The target was 5-formyltetrahydrofolate cyclo-ligase from Bifidobacterium.

Target sequence: MRPPGRAPAGRTGDMNEQERIDTDKQDRRGRLLEARRRIDPARCLDAGRKLADLLAGQVLARIERSLGGQSLTVAAFASIRGEIAMDPSLDLLLGRGDQVLIPMLGTGTEVGWGRLQSRQDLDDMKRIPGWRPDEPDMPALPAQALGKADLILVPALAIDHAGIRLGRGGGWYDRALALRADRTPVVGICWPGEFVEAPLPHLDHDLPVDAVLTPEGFTPTAAGLSRRPGTDHNGDEQG

Starting nanobody, numbered sequentially along the chain: DVQLQASGGGSVQAGGSLRLSCVASQNLEDFYVIGWYRQVPGSQRERVALILNEVIFFAGSVEGRFTISRDNAKNSIYLQMNNLKPEDSAVYYCRAHNGSSYWGQGTQVTVSS

Modelled complex:
Amino acid sequence: MRPPGRAPAGRTGDMNEQERIDTDKQDRRGRLLEARRRIDPARCLDAGRKLADLLAGQVLARIERSLGGQSLTVAAFASIRGEIAMDPSLDLLLGRGDQVLIPMLGTGTEVGWGRLQSRQDLDDMKRIPGWRPDEPDMPALPAQALGKADLILVPALAIDHAGIRLGRGGGWYDRALALRADRTPVVGICWPGEFVEAPLPHLDHDLPVDAVLTPEGFTPTAAGLSRRPGTDHNGDEQG
Amino acid sequence: DVQLQASGGGSVQAGGSLRLSCVASQNLEDFYVIGWYRQVPGSQRERVALILNEVIFFAGSVEGRFTISRDNAKNSIYLQMNNLKPEDSAVYYCRAHNGSSYWGQGTQVTVSS
């Protein structure tokens, strides 16, 4: 049982559930981001290489058996300081002949994507000042482009075994993921210590991930096991 | 600059076998992705078999019939194609990728019924 720890500003004495969840999320984000600031960039790159190997062996191998020899469209992301480096995974996907969608954050609540088709497109990405990831140097595709993805990789500061993820707080991925095809698996990327045993705070509208990929392994979540991608047949089973 | 030279194509009857070879001008160990693609005129190239580090992928249509291997000492990539079917007829291209992609010039495989 957790006692009330802190009254809201103004000491109203009546803090609603959403305000408590938001405060807890903000506190967790602060601690996790501070821990990430201490991670050596060389460790981020080494972890990125391990992640790419697991992506190939644990994720892409399963998808290839389902989809035959066609090129994939993979929604992924550019990493920032303190994250597992994504460049090795992006280069692997492009080297396979896959297409990669990278977020273009826009302004306000906009969701857009840039399509990478080559290593050159990856090398030509624009640096964005601050803690924002690099973006493709091209006109943005609309949010609906995500509907074509065969796989979605998303960053997270923490993920629990139910599939709830804690993001950076802007809500961009919650808006983007609403437009995914129902069949498309969503895989969250985090450090091993960020895949947590205790349930994360969440609201009913938070979209879970189907699995977690870390440099140490690949683990389906409860949400992913419940969806059962690829069970669309004449039977009575539901994903 | 990396050169890839594919060979070993030809005409065979359905149920037959062919072995494709691809020789690279430098060490295969320098590449993260190596393998074989195929293309029928008017269609996009499709993946047939890849080696990604130590992980091997096959297109579902060739799994169990094709084998991919490499010989690092000879800088060569091989595709053993068994129990060939008419739908396997295509130009086969080898590929190597290390941040840049390099393609062989292709070798024709024709399988008659």

All structures and effects on binding described here were computed, not measured, and reflect how a structure prediction model rated the interface.

The first round introduced L52P/N53L into CDR2, where neither original residue had assignable contacts because the starting nanobody could not be docked reliably. The pair was inferior by the score. Placement remained uncertain, leaving no structural explanation.

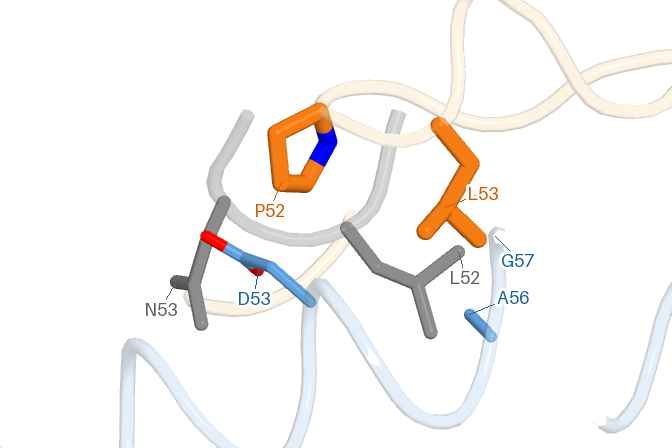
L52P/N53L near target Asp53, Ala56 and Gly57, with the old binder overlaid on the new pose (old side chains gray, new orange, target blue). Each close-up shows one of several predicted models, with close polar atoms joined by dashes; the description keeps to bonds found in a majority of the models.

The second round tried N53G alone, again with no known partner for the asparagine. It was a predicted loss, and the binding mode stayed unresolved.

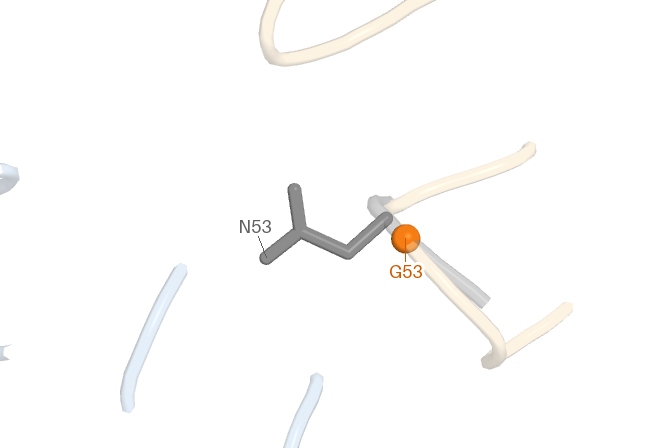
N53G in overlay, with no target residue close enough to draw.

Next came R95Y, replacing a CDR3 arginine whose contacts were likewise undefined. This was predicted to be damaging. With no trustworthy pose to interpret, the cause was unclear, and the starting design remained the parent sequence.

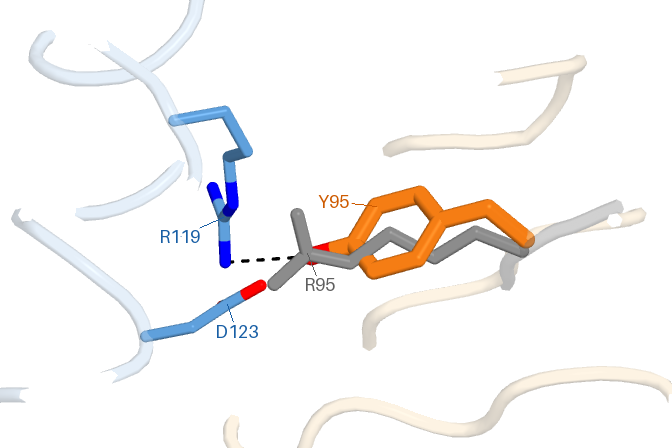
R95Y in overlay, with target Arg119 and Asp123.

Round four made F57Q, at a CDR2 phenylalanine with no established contacts. The result was a large predicted gain, and it became the parent sequence. The nanobody now had a defined pose, in which Gln57 lay against the target's helical Leu60 and Ala61 and hydrogen-bonded to its Ala56 backbone and Arg96. An amide can both donate and accept hydrogen bonds, which probably fixed the loop in a way a phenyl ring could not.

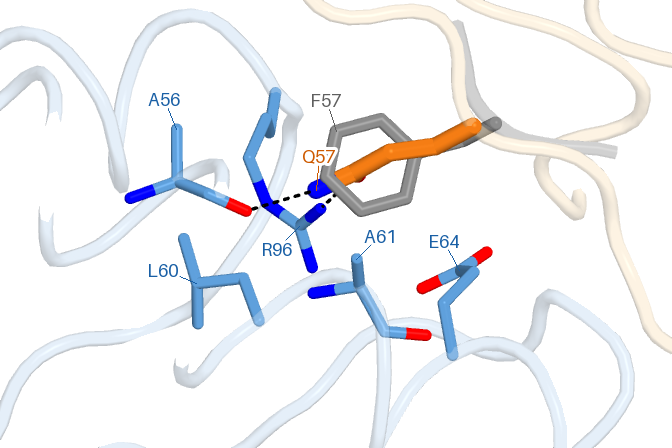
F57Q among target Ala56, Leu60, Ala61, Glu64 and Arg96.

In round five, A59Y/R95H replaced a CDR2 alanine that rested on target Gly68 and the arginine that hydrogen-bonded to the target's Gly95 backbone. The pair was predicted to destabilize the complex severely, and the pose became uncertain again. Tyrosine may have crowded the target loop, or histidine may have lacked arginine's reach.

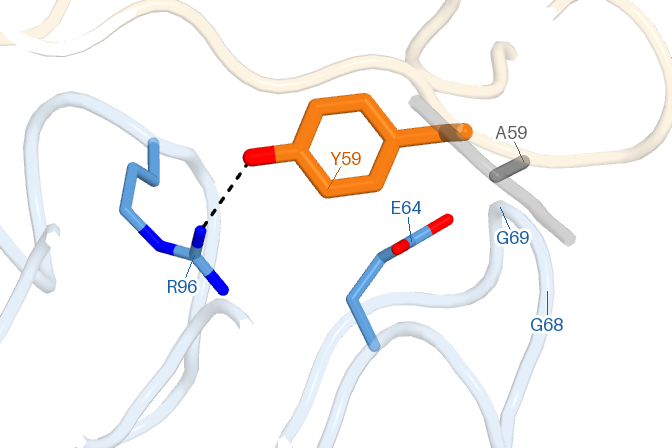
A59Y with target Glu64, Gly68, Gly69 and Arg96.

Round six tested L52V/G99A. Leu52 had nestled against target Ala56, Leu92 and Arg96, while Gly99 in CDR3 grazed target Asp91 and Arg119. The variant was inferior by the score. Valine kept the same partners, alanine brushed only Arg119, and framework Gly60 gained backbone hydrogen bonds to target Glu64 and Leu67, so the contacts did not explain the loss.

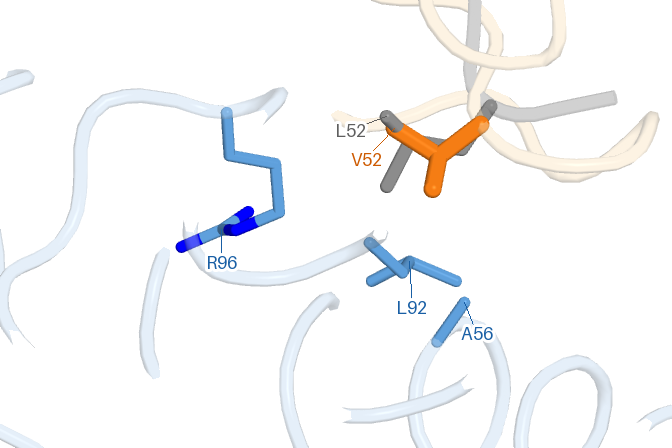
L52V beside target Ala56, Leu92 and Arg96.

Round seven combined F58Y/H97Y. Phe58 in CDR2 had skimmed target Glu64 and Arg65; His97 in CDR3 had hydrogen-bonded to target Asp91 and leaned on Gly95. The pair was predicted to stabilize the complex greatly and was carried forward. Both tyrosines kept their predecessors' partners, although framework Glu63 lost its salt bridge to target Arg65. Tyr97's larger ring may have fitted better, but neither replacement was tested alone.

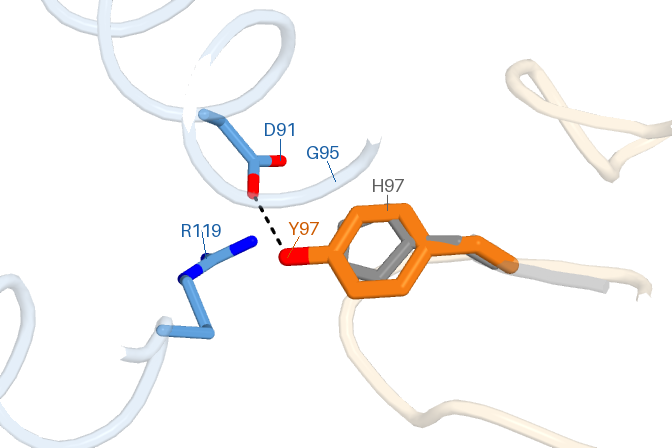
H97Y with target Asp91, Gly95 and Arg119.

Round eight brought Y32I/L52E/Y58M/A59G. Tyr32 in CDR1 had hydrogen-bonded to target Asp91 and Arg119, Leu52 occupied the Ala56/Leu92/Arg96 patch, and Tyr58 and Ala59 lightly met the target around Glu64. A large predicted loss followed. Ile32 touched Asp91 without hydrogen bonding, Met58 lost steady contact, and Gly59 only grazed target Gly69. Glu52 formed a salt bridge with Arg96 but left Ala56; a charge may have been costly on that partly hydrophobic surface.

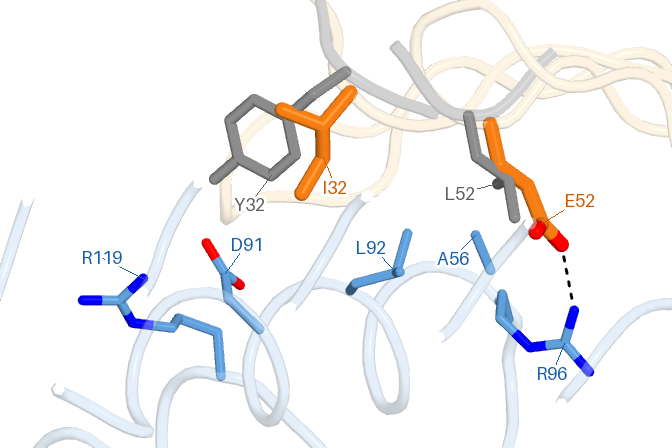
L52E and Y32I with target Ala56, Asp91, Leu92, Arg96 and Arg119.

Round nine tried Y32L/L52V/N53G/S101A. Besides the same Tyr32 and Leu52, this replaced Asn53, hydrogen-bonded to target Asp53, and Ser101, a CDR3 residue without a steady partner. The combination was superior by the score and became the parent sequence. Leu32 lay against target Asp91 and Leu92, Val52 retained Ala56 and Leu92, and Gly53 and Ala101 made no lasting contact. In the framework, Glu46 hydrogen-bonded to target Gln70, Arg47 settled against target Glu64, and Glu63 regained its salt bridge. Shared cover of Leu92 and closer framework contact may have helped, although L52V and N53G had both appeared in earlier predicted losses, so context evidently mattered.

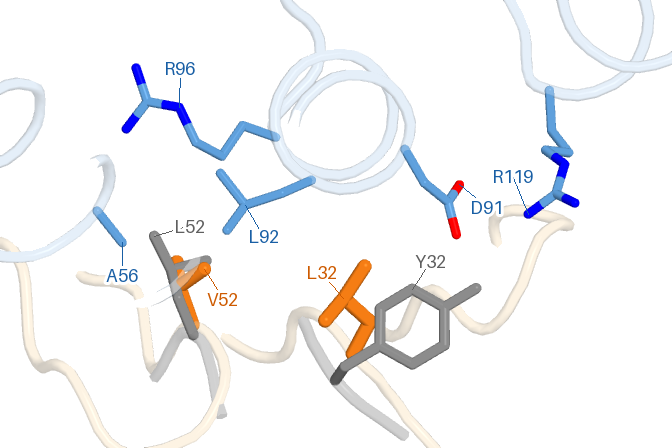
L52V and Y32L with target Ala56, Asp91, Leu92, Arg96 and Arg119.

Round ten restored starting residues with Q57F/Y58F/Y97H/A101S. Gln57 had bonded to target Ala56 and Arg96, Tyr97 to target Asp91; Tyr58 was peripheral and Ala101 free. This was predicted to be highly damaging. His97 still bonded to Asp91, but Phe57 lay along the target helix without hydrogen bonds, and the framework contacts of Glu46 and Arg47 thinned. Losing the glutamine was a likely contributor, given round four.

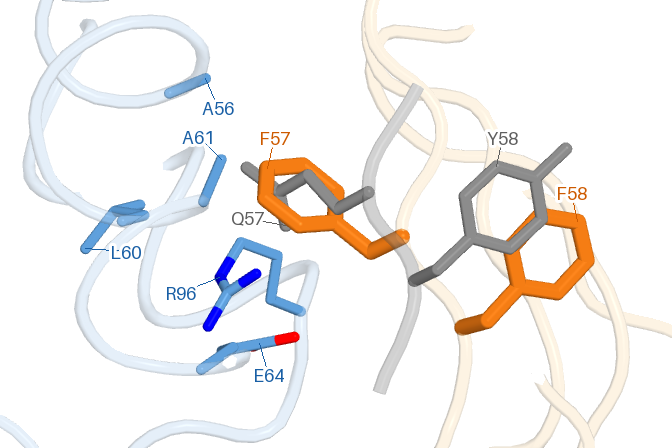
Q57F and Y58F with target Ala56, Leu60, Ala61, Glu64 and Arg96.

In round eleven, V33T/L50I/Y58D/Y97K altered CDR1 Val33, which touched target Gly95, and CDR2 Leu50, which supported target Arg96, along with peripheral Tyr58 and the Asp91-binding Tyr97. The variant was far inferior by the score and could not be placed reliably. Disturbing several neighbors of the target's Asp91–Arg96 stretch at once may have been responsible.

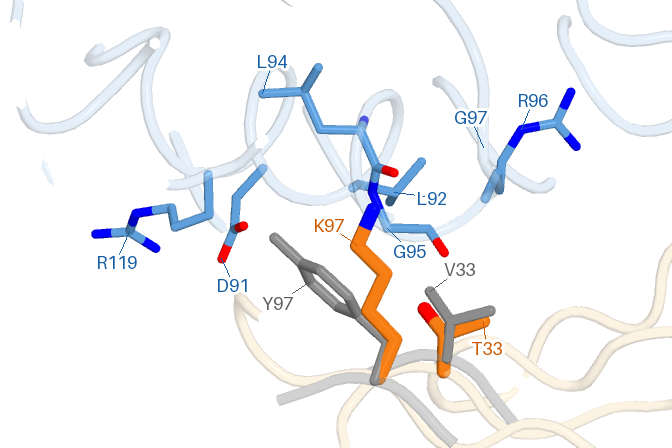
Y97K and V33T overlaid on the earlier pose, near target Asp91, Gly95 and Arg96.

Round twelve made Y58I/G99R, where the tyrosine had brushed target Glu64 and Arg65, and the glycine target Arg119. The pair was predicted to be tolerated, with essentially no change, and was not kept. Ile58 made the same light contacts, while Arg99 lay against the like-charged Arg119. Extra packing, including binder Val33 on target Arg96, perhaps offset that repulsion and the loss of Glu46's bond to target Gln70.

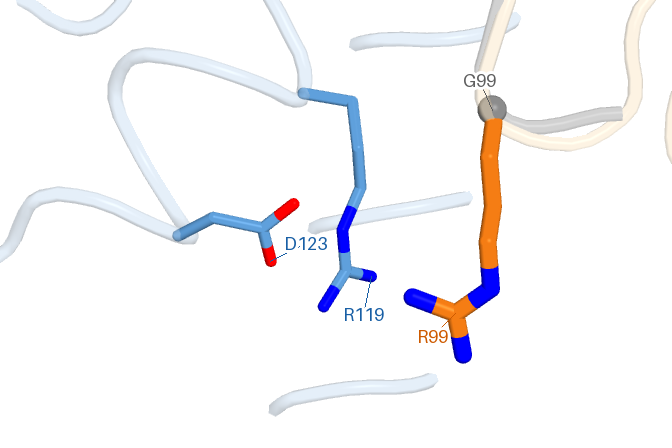
G99R with target Arg119 and Asp123.

Round thirteen tested L32V/L50Y/Y58I/Y97F. Leu32 had covered target Asp91 and Leu92, Leu50 had met Arg96, Tyr58 sat at the margin, and Tyr97 bonded to Asp91. The outcome was a large predicted loss. Tyr50 gained a hydrogen bond to Arg96, but Val32 no longer reached Leu92, Ile58 drifted clear, and Phe97, lacking the hydroxyl, could not bond to Asp91. Those losses, with reduced framework contact, probably outweighed the new interactions.

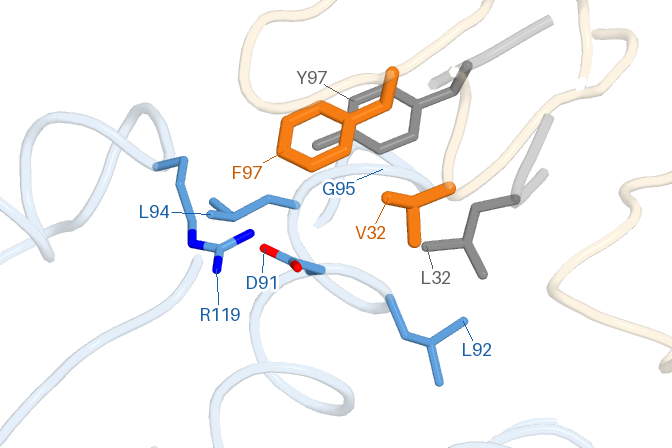
Y97F and L32V with target Asp91, Leu92, Leu94, Gly95 and Arg119.

Round fourteen introduced V52F/Y58H/A59S/Y97N. Val52 had fitted against target Ala56 and Leu92, Ala59 against Gly68, and Tyr97 against Asp91 and Gly95, with Tyr58 at the edge. The set was predicted to destabilize the complex sharply. No dependable pose remained, so crowding by Phe52 and loss of the ring at 97 were only candidate explanations.

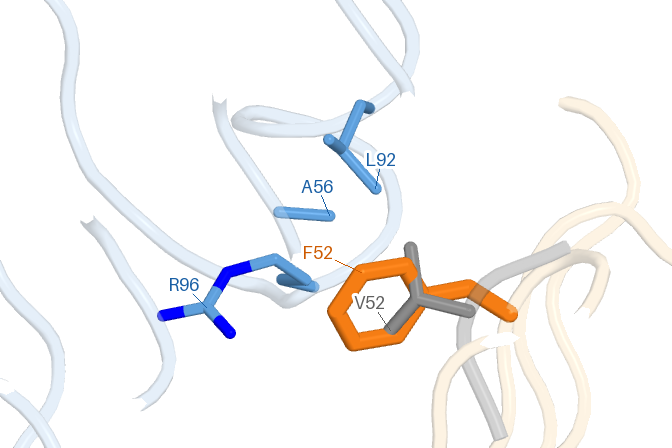
V52F with target Ala56, Leu92 and Arg96.

Round fifteen made L32H alone, replacing the leucine that lay on target Asp91 and Leu92. It was predicted to be strongly damaging. Histidine hydrogen-bonded to Asp91 but abandoned Leu92, while binder Arg47 and Ala59 lost packing against target Glu64 and Gly68. In this parent sequence, nonpolar contact at 32 appeared to be worth more than a hydrogen bond.

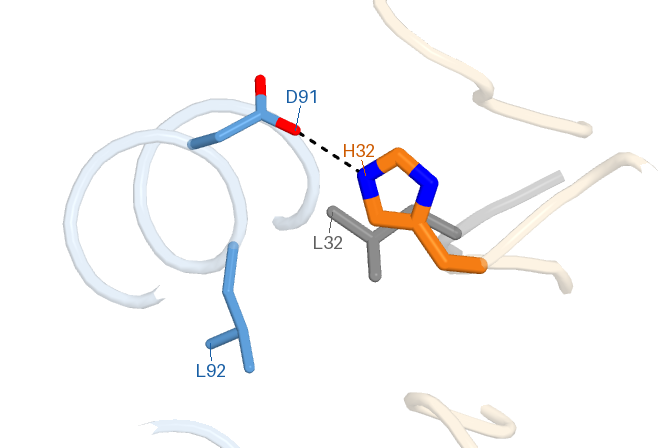
L32H beside target Asp91 and Leu92.

Round sixteen combined V55L/Q57F/Y58H/Y97A. Val55 in CDR2 had rested on target Ala56 and Gly57, Gln57 had bonded to target Ala56 and Arg96, Tyr97 had bonded to Asp91, and Tyr58 made glancing contact. The variant was far inferior by the score, with no reliable placement, plausibly because both polar anchors disappeared together.

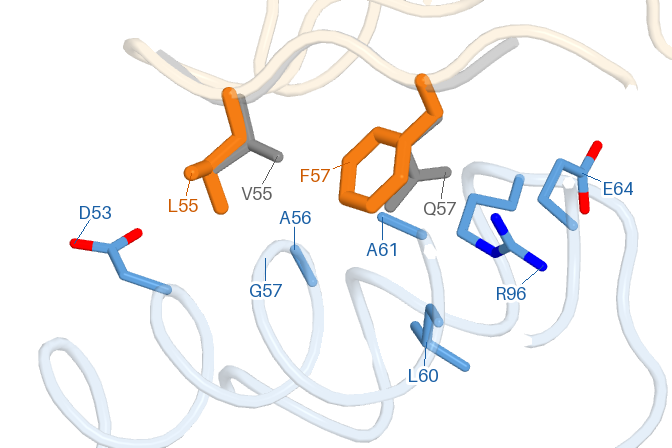
Q57F and V55L overlaid on the earlier pose, near target Ala56, Gly57, Leu60, Ala61 and Arg96.

The best design was therefore that of round nine, carrying Y32L/L52V/N53G/F57Q/F58Y/H97Y/S101A, a large predicted gain over the start with a confidently modelled interface.

Final sequence: DVQLQASGGGSVQAGGSLRLSCVASQNLEDFLVIGWYRQVPGSQRERVALIVGEVIQYAGSVEGRFTISRDNAKNSIYLQMNNLKPEDSAVYYCRAYNGSAYWGQGTQVTVSS

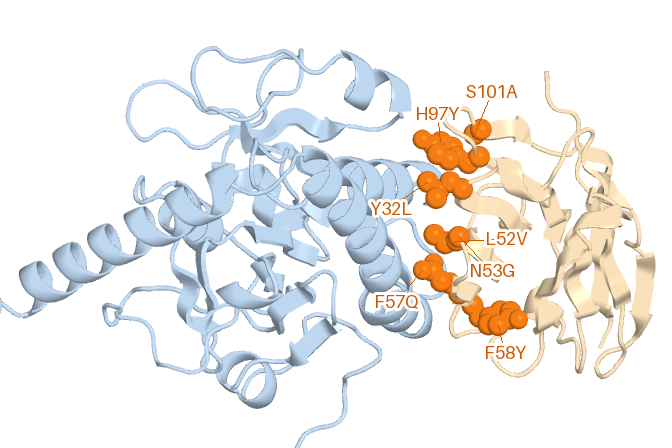
The final complex, with the target pale blue, the binder pale orange and the replaced side chains as orange spheres.

Against this target, the predictions favored polar anchors set among modest aliphatic side chains. The best evidence supported glutamine at binder position 57, bridging the target's Ala56 backbone and Arg96, and leucine at 32, reaching target Leu92. Tyrosine at 97, bonding to target Asp91, was also favored, though never isolated. Binder Val33, Leu50, Val52, Val55 and Ala59 supplied close packing, and Arg95 held the target's Gly95 backbone. The framework contributed too: Arg47 formed salt bridges with target Glu64 and Asp98, Glu63 paired with Arg65, and Tyr37, Glu46 and Gly60 added hydrogen bonds. Peripheral positions 58 and 99 allowed some variation.

The predictions argued against phenylalanine at 57 and histidine at 32 and, less firmly because the replacements came in groups, against charge or aromatic bulk at 52, a large residue at 59, and giving up Tyr97. An added hydrogen bond or salt bridge was not enough when neighboring packing was lost.